Biochemist: The target is a Rieske domain-containing protein from Daejeonella: MRVYLVYIFILSTLISCSKDNLDRIPDVYVSYKITLQEFNIRSQNGLLVVNNQANTGVAGLIIYRRADGAYVAYDRCSSVDPQKRCAIVPDDPNLTATDPCSGAKFSLFDGSPVKAPAQRALKEYKVIITNFDLMVVN

The starting minibinder is: DIILKIAEKAAKTTNETTIIRYVAIALIKLYRELLFNPKKNKRRRRRRARRAIRIAKRVIRTKVKNKSAKRQLLKHIKVAEKLLKQ

Here is the predicted structure of the unmutated complex.
Amino acid sequence: MRVYLVYIFILSTLISCSKDNLDRIPDVYVSYKITLQEFNIRSQNGLLVVNNQANTGVAGLIIYRRADGAYVAYDRCSSVDPQKRCAIVPDDPNLTATDPCSGAKFSLFDGSPVKAPAQRALKEYKVIITNFDLMVVN
Amino acid sequence: DIILKIAEKAAKTTNETTIIRYVAIALIKLYRELLFNPKKNKRRRRRRARRAIRIAKRVIRTKVKNKSAKRQLLKHIKVAEKLLKQ
Repeated sequence: MRVYLVYIFILSTLISCSKDNLDRIPDVYVSYKITLQEFNIRSQNGLLVVNNQANTGVAGLIIYRRADGAYVAYDRCSSVDPQKRCAIVPDDPNLTATDPCSGAKFSLFDGSPVKAPAQRALKEYKVIITNFDLMVVN
Repeated sequence: DIILKIAEKAAKTTNETTIIRYVAIALIKLYRELLFNPKKNKRRRRRRARRAIRIAKRVIRTKVKNKSAKRQLLKHIKVAEKLLKQ
């Protein structure tokens, strides 16, 4: 009697966890550092694309200086079918970015979806600013 | 209309960083409205969009002193105007 209820309960929890892993951008180690001077030189209109390499997330990074002066960083992995690891590309002007696989668009201001089929936000990483350095970490 | 409320809030605020943030948020919400469902309620959405853009332009021109931020926000306004014509 009680063994059946425990067995059913455990089974239902496993099914739920499995679904989340398939639909989400995976958690990976992120540690990227650039001087503020180099960011200013290399960025275009406050936006730097970091191509996928060690410790730059699932598909690389976009580091964006918002018009209000705040810095944000996103994994370039589209939230549409994350298993494809399709890297988003900044639009001109740099307010949105596009997933070239699906045509989905995301706001660079806060990572939110702005065009179908995007439904979930981009994965955001912490940006730490020192006197001289910009660091993207999780 | 939430977009108009945000633009009007920017008009009443004196802190430049906060003004820029509110205008940017209003523009993002406007982009989403114009891009997600462009056919639905088109006449009403276009009328509200034109009003929101007019308020945002005035706020940017009169209250945003940082030249780089002003230029960036006005570029975003031009994109919104192009979307509105489609």

Structural biologist: All structures and outcomes here are computed by a prediction model rather than measured, and real binding may differ.

Biochemist: The first trial gives the binder asparagine in place of Arg21, tryptophan in place of Arg32, methionine in place of Phe36 and phenylalanine in place of Leu73. What happens?

Structural biologist: The set is predicted to be severely damaging, and the model cannot place the binder reliably. It removes Arg21's salt bridge to target Asp68 and Arg32's hydrogen bond to the target's Pro113 backbone, but no single swap can be blamed. The starting design remains our template.

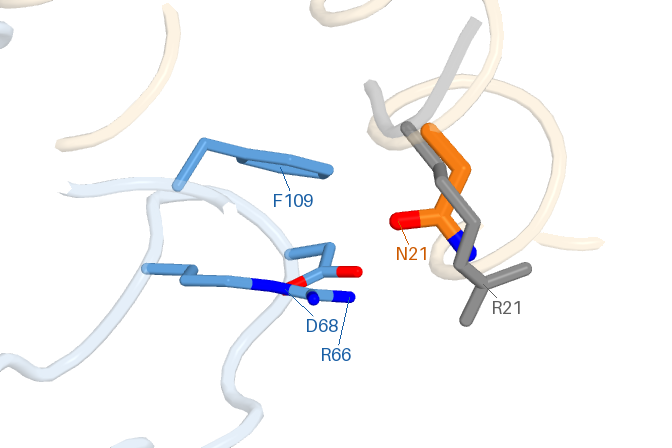
Asparagine in place of Arg21, overlaid on the earlier pose near target Arg66, Asp68 and Phe109, with the old side chain gray, the new orange and the target blue. Only one of the repeated predictions is pictured each time, with dashes for its possible hydrogen bonds; some don't hold up in repeat predictions, and the text doesn't count them.

Biochemist: What about leucine in place of Thr17, histidine in place of Arg32, methionine in place of Phe36 and phenylalanine in place of Gln72?

Structural biologist: That badly underperforms in silico, again with no dependable placement. Phenylalanine cannot make Gln72's hydrogen bond to the target's Ala67 backbone, one of several possible causes.

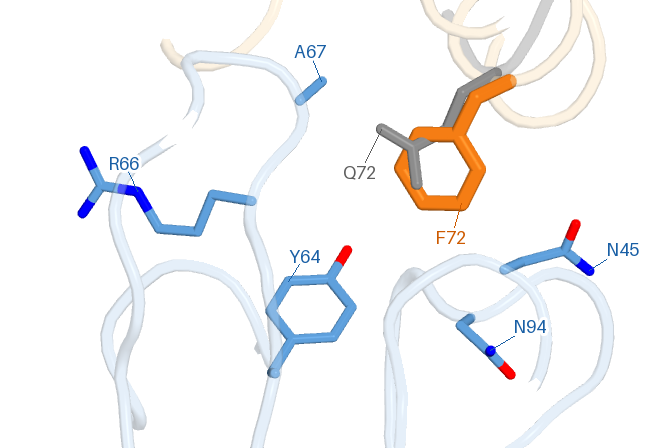
Phenylalanine in place of Gln72, near target Tyr64, Arg66 and Ala67.

Biochemist: And tyrosine in place of His76?

Structural biologist: The modelled interaction gets stronger, so this becomes the template. Histidine rested against target Pro93 and Leu95. Tyrosine keeps the Leu95 contact and hydrogen-bonds to target Tyr64 and the Asn94 backbone, probably because its hydroxyl reaches farther.

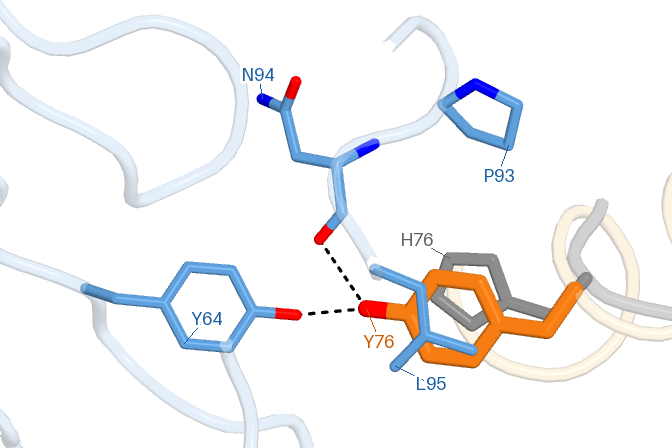
Tyrosine in place of His76, with target Tyr64, Pro93, Asn94 and Leu95.

Biochemist: Asparagine in place of Arg32, with leucine in place of Phe36?

Structural biologist: The pair is computed to be highly unfavorable. Asparagine still meets target Val114 but loses the Pro113 hydrogen bond. Leucine only grazes Val114, whereas the larger ring covered target Val114, Lys115 and Ala116.

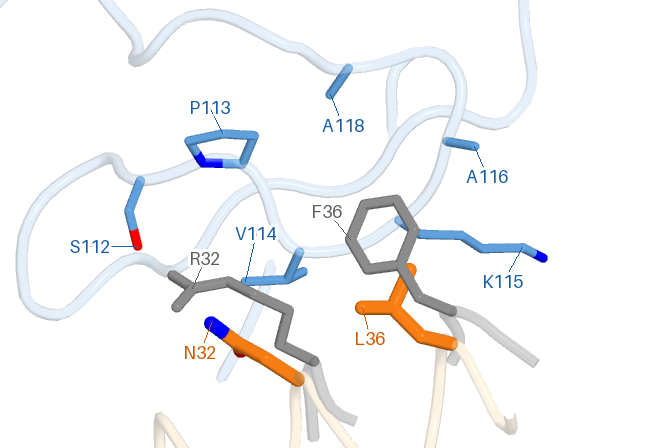
Asparagine in place of Arg32 and leucine in place of Phe36, near target Pro113, Val114 and Lys115.

Biochemist: What does valine in place of Arg32 do alone?

Structural biologist: By the model, that design is much less likely to bind. Valine touches target Val114, but the Pro113 bond goes, as do binder Leu35's contacts. A long, positively charged side chain seems useful here.

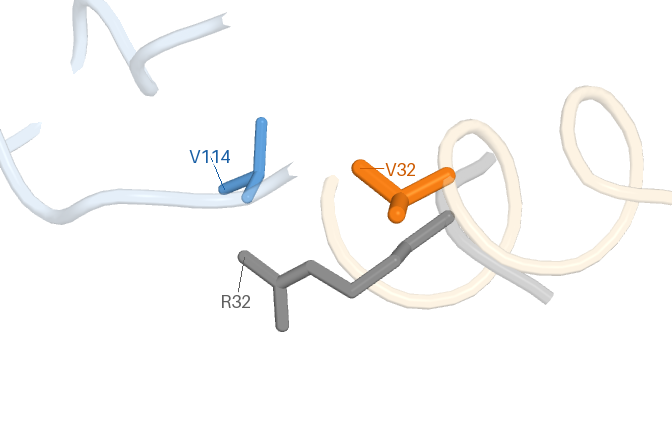
Valine in place of Arg32 beside target Val114, with the old binder overlaid on the new pose.

Biochemist: Valine in place of Ile20?

Structural biologist: It is predicted to be tolerated, with no real gain, so the template stands. Though one carbon smaller, valine still lies against target Ala67 and Asp68.

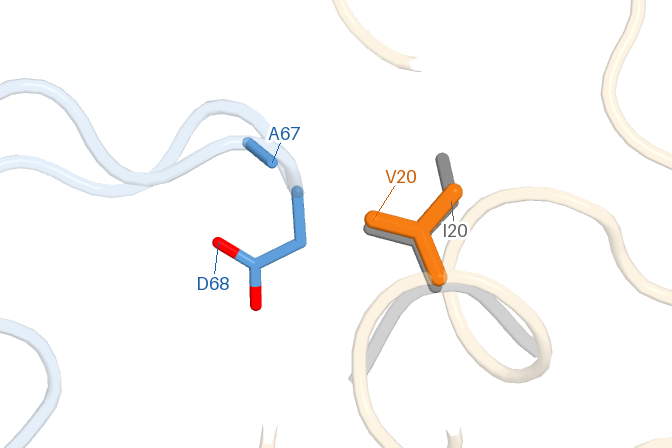
Valine in place of Ile20, beside target Ala67 and Asp68.

Biochemist: How about serine in place of Ala24 and arginine in place of Leu35?

Structural biologist: The modelled interaction gets far weaker. Serine keeps alanine's contact with target Phe109, but arginine abandons leucine's hold on target Val114 and Lys115. Repulsion from that lysine might contribute, though neither swap is isolated.

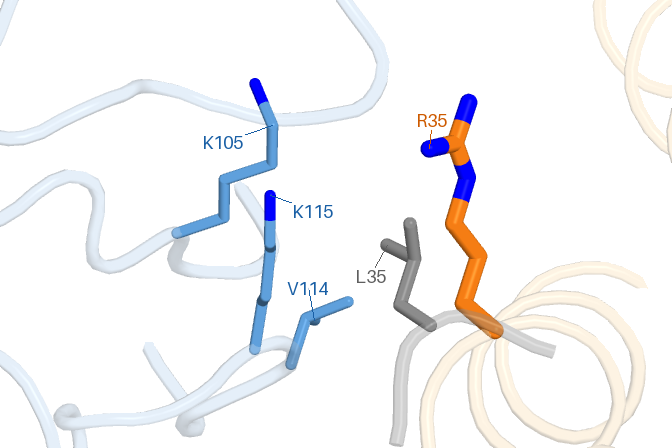
Arginine in place of Leu35, near target Lys105, Val114 and Lys115.

Biochemist: Suppose we have tryptophan in place of both Arg32 and Val79?

Structural biologist: This is computed to be very unfavorable. Trp32 adds a contact with target Thr96 and Trp79 one with target Leu95, but the Pro113 bond disappears and binder Ile28 leaves target Ser107. Extra bulk apparently does not compensate.

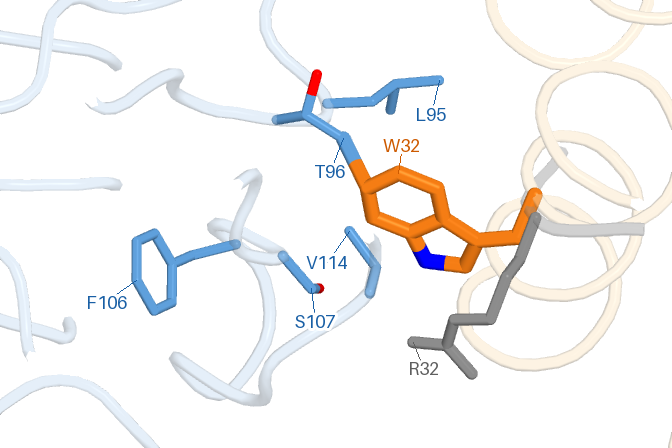
Tryptophan in place of Arg32 near target Thr96 and Val114, with the old binder overlaid on the new pose.

Biochemist: Alanine in place of Ile28?

Structural biologist: That one swap is predicted to be severely damaging, leaving the binder's position uncertain. Isoleucine sits against target Leu95, Ser107 and Phe109, a largely hydrophobic patch that a methyl group presumably cannot fill.

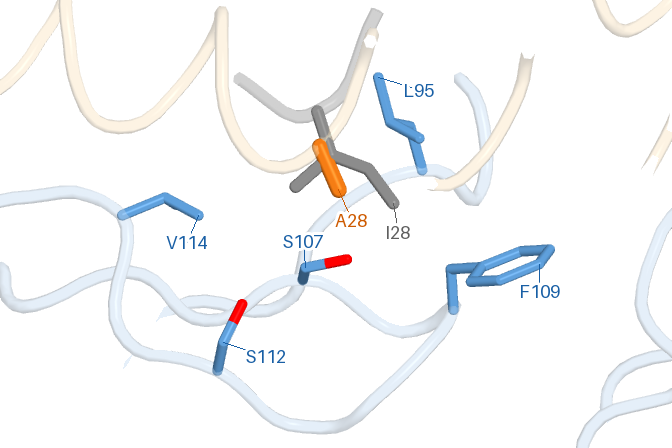
Alanine in place of Ile28, near target Leu95, Ser107 and Phe109.

Biochemist: What if valine in place of Ile20 comes with phenylalanine in place of Leu73?

Structural biologist: Together they underperform in silico. Both keep their contacts around target Ala67, but binder Tyr76 loses its bond to target Asn94. Valine alone was neutral, so the bulkier phenylalanine is the likelier cause.

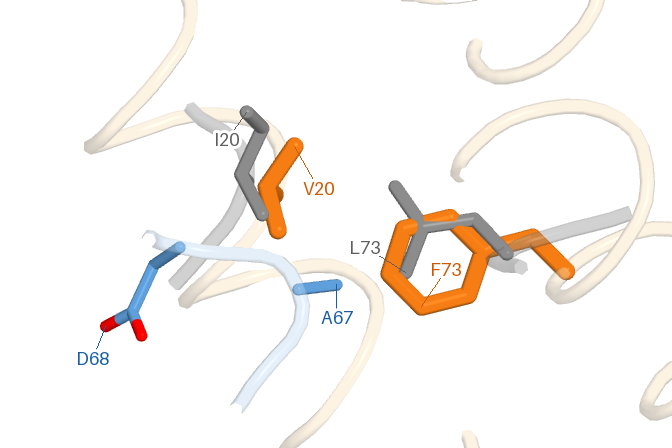
Valine in place of Ile20 and phenylalanine in place of Leu73, beside target Ala67 and Asp68.

Biochemist: Lysine in place of Ile20, plus phenylalanine in place of Ile28?

Structural biologist: Binding is far less likely by the model, which finds no convincing arrangement. The ring may crowd the patch by target Leu95, or lysine may suit the contact with target Ala67 poorly.

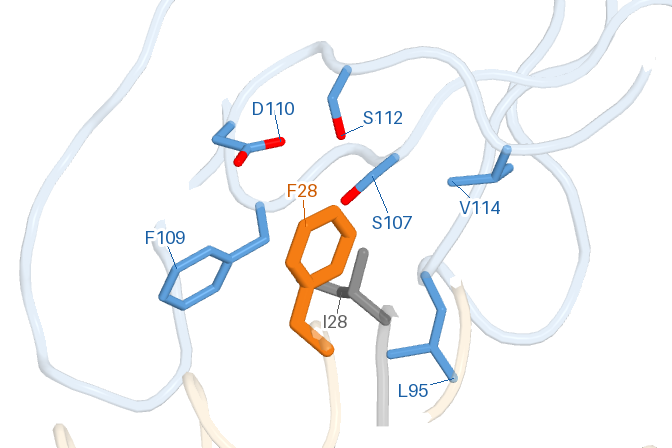
Phenylalanine in place of Ile28, near target Leu95, Ser107 and Phe109.

Biochemist: And glycine in place of Lys75?

Structural biologist: The modelled interaction gets weaker. Lysine lies along target Pro93, which glycine hardly reaches. Glycine may also loosen the binder's fourth helix.

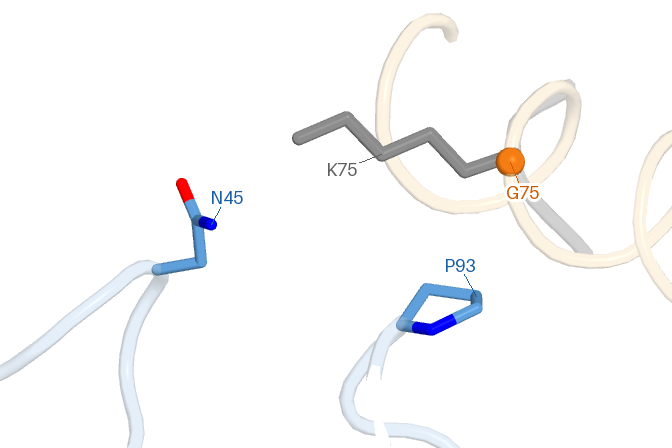
Glycine in place of Lys75, near target Asn45 and Pro93.

Biochemist: Serine in place of Ile28, with glutamate in place of Leu35?

Structural biologist: This combination underperforms heavily in silico. Serine hydrogen-bonds to target Ser107 but gives up the packing on Leu95 and Phe109. Glutamate keeps target Lys115 and loses Val114, so both positions shed hydrophobic contact.

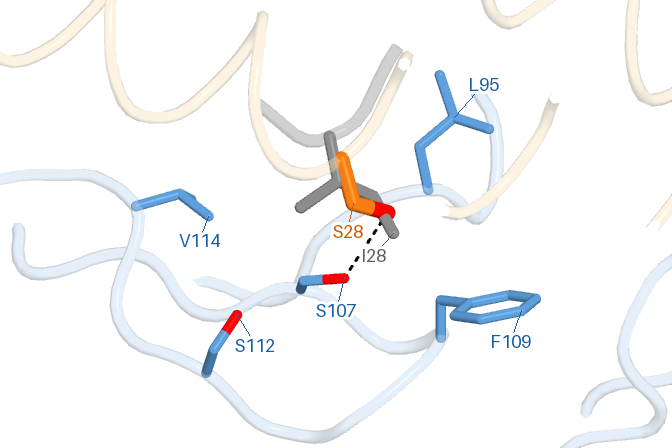
Serine in place of Ile28, near target Leu95, Ser107 and Phe109.

Biochemist: Methionine in place of Ala24 and isoleucine in place of Leu34?

Structural biologist: They are predicted to be tolerated, leaving the template unchanged. Methionine reaches beyond target Phe109 to Arg66 and Ala67, but binder Gln72 loses its hydrogen bonds, perhaps cancelling the gain. Position 34 has no lasting target contact either way.

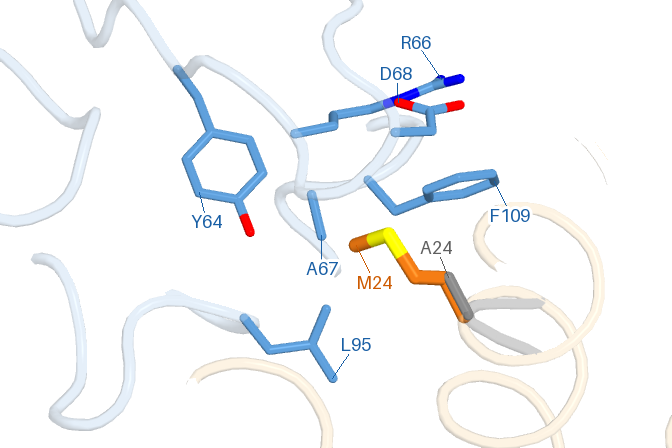
Methionine in place of Ala24, near target Arg66, Ala67 and Phe109.

Biochemist: What about glutamine in place of Ile28?

Structural biologist: It is computed to be strongly unfavorable. Glutamine hydrogen-bonds to target Ser107 and Asp110 and still touches Phe109, but loses Leu95. Polar bonds seem a poor substitute for isoleucine's hydrophobic fit.

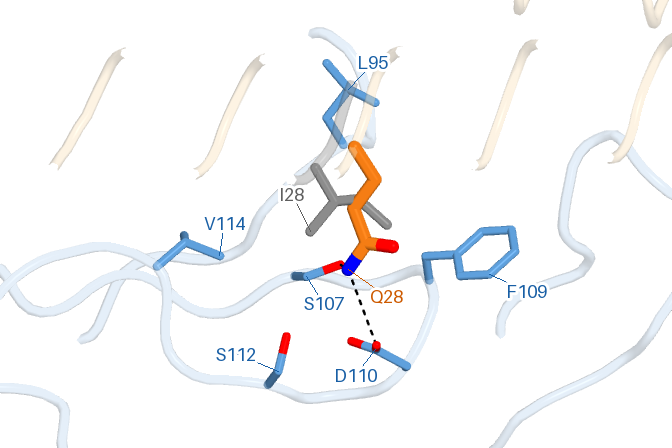
Glutamine in place of Ile28, with target Leu95, Ser107, Phe109 and Asp110.

Biochemist: Now take glutamate in place of Lys5, serine in place of Thr13, methionine in place of Gln72 and histidine in place of Tyr76.

Structural biologist: The modelled interaction gets much weaker. Positions 5 and 13 make no steady contact, while 72 and 76 lose their hydrogen bonds to target Tyr64 and the backbone at Ala67 and Asn94. That fits tyrosine's earlier advantage, although the other swaps may contribute.

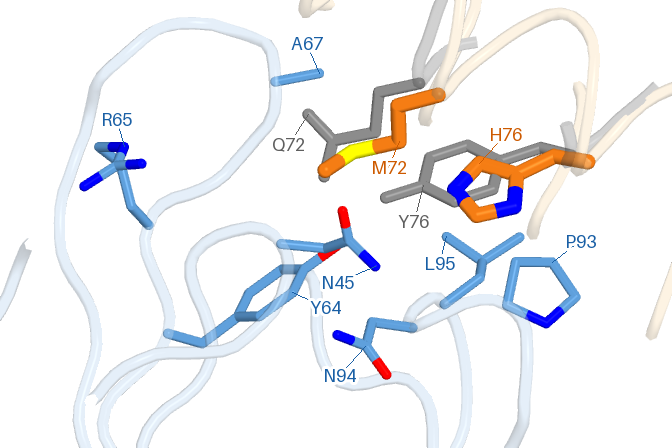
Histidine in place of Tyr76 and methionine in place of Gln72, near target Tyr64, Ala67 and Asn94.

Biochemist: Leucine in place of Tyr22 and glutamate in place of Ala24?

Structural biologist: This pair outperforms the template in silico and replaces it. Alanine touched only target Phe109. Glutamate also packs against target Arg66 and Leu95, and hydrogen-bonds to Tyr64 and the Ala67 backbone. Position 22 stays out of steady contact, so glutamate is the plausible contributor, though it is not tested alone.

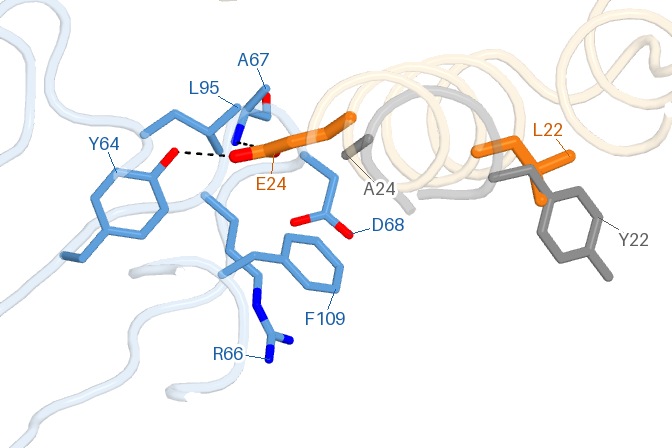
Glutamate in place of Ala24 and leucine in place of Tyr22, with target Tyr64, Arg66, Ala67 and Phe109.

Biochemist: How do tyrosine in place of Arg21, lysine in place of Ile25, threonine in place of Leu27 and lysine in place of Arg32 fare?

Structural biologist: The set is predicted to be advantageous and becomes the template. Tyrosine trades the salt bridge to target Asp68 for packing on Asp68 and Phe109. Lys25 retains target Phe109, and Thr27 settles against target Leu95, which leucine only brushed. Lys32 keeps target Val114; arginine's Pro113 bond was already absent from the previous template. The credit cannot be divided among them.

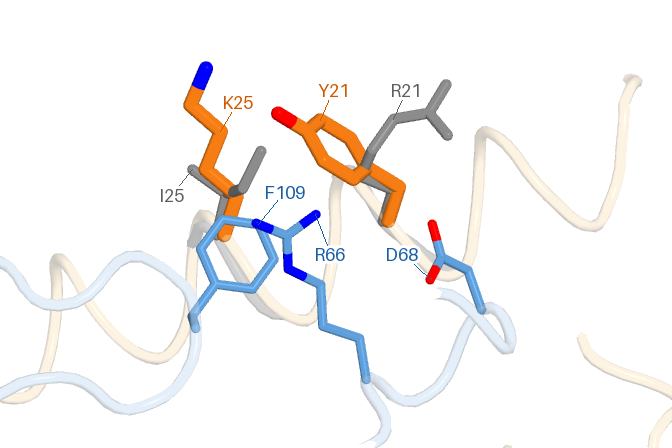
Tyrosine in place of Arg21 and lysine in place of Ile25, near target Arg66, Asp68 and Phe109.

Biochemist: And leucine in place of Glu24?

Structural biologist: The computed outcome is about the same, so glutamate stays. Leucine loses both hydrogen bonds but packs against target Ala67, Asp68 and Phe109. Filling this space may matter as much as bonding within it.

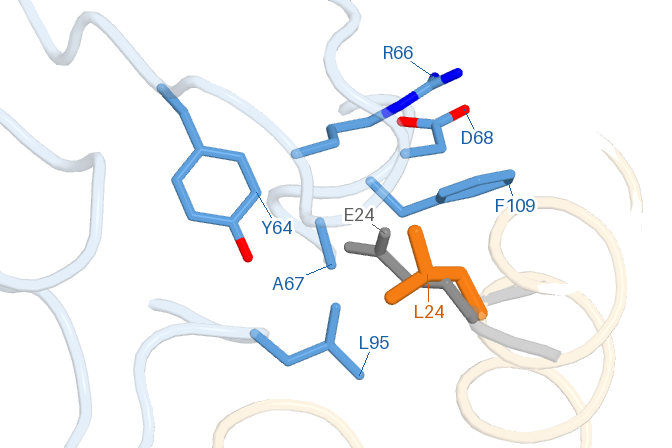
Leucine in place of Glu24, near target Tyr64, Ala67, Asp68 and Phe109.

Biochemist: Which design comes out best overall?

Structural biologist: The template carrying Tyr21, Leu22, Glu24, Lys25, Thr27, Lys32 and Tyr76. It far outperforms the start in silico, with a confidently predicted interface: DIILKIAEKAAKTTNETTIIYLVEKATIKLYKELLFNPKKNKRRRRRRARRAIRIAKRVIRTKVKNKSAKRQLLKYIKVAEKLLKQ

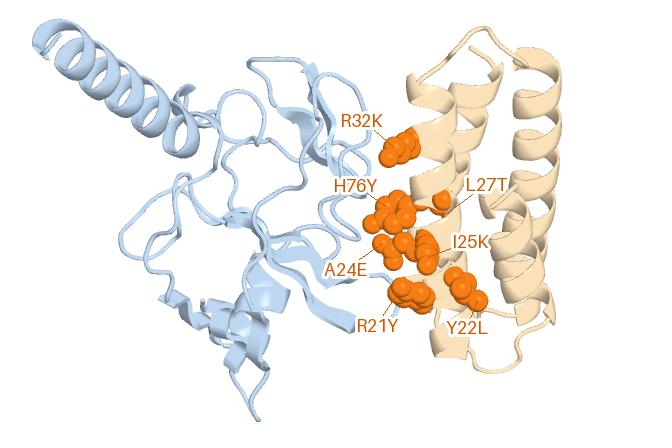
The final complex, with the target pale blue, the binder pale orange and side chains that differ from the start as orange spheres.

Biochemist: So what does this target want from a binder?

Structural biologist: The predictions favor two helices covering the target's Leu95 and Phe109 patch and the neighboring loops. On the binder's second helix, they favor isoleucine at 28, a long, positive residue at 32 against target Val114, and glutamate or leucine at 24. Isoleucine or valine serves at 20, while Tyr21, Lys25 and Thr27 are supported only as a group with Lys32. On the fourth helix, they favor Tyr76 bonding to target Tyr64 and Asn94, with Gln72 and Leu73 against target Ala67, and Lys75 and Val79 against target Pro93.

They disfavor small or polar residues at 28, valine at 32, glycine at 75 and probably phenylalanine at 73. Charged residues at 35 and replacements for Phe36 also look risky, though they appear only alongside other swaps.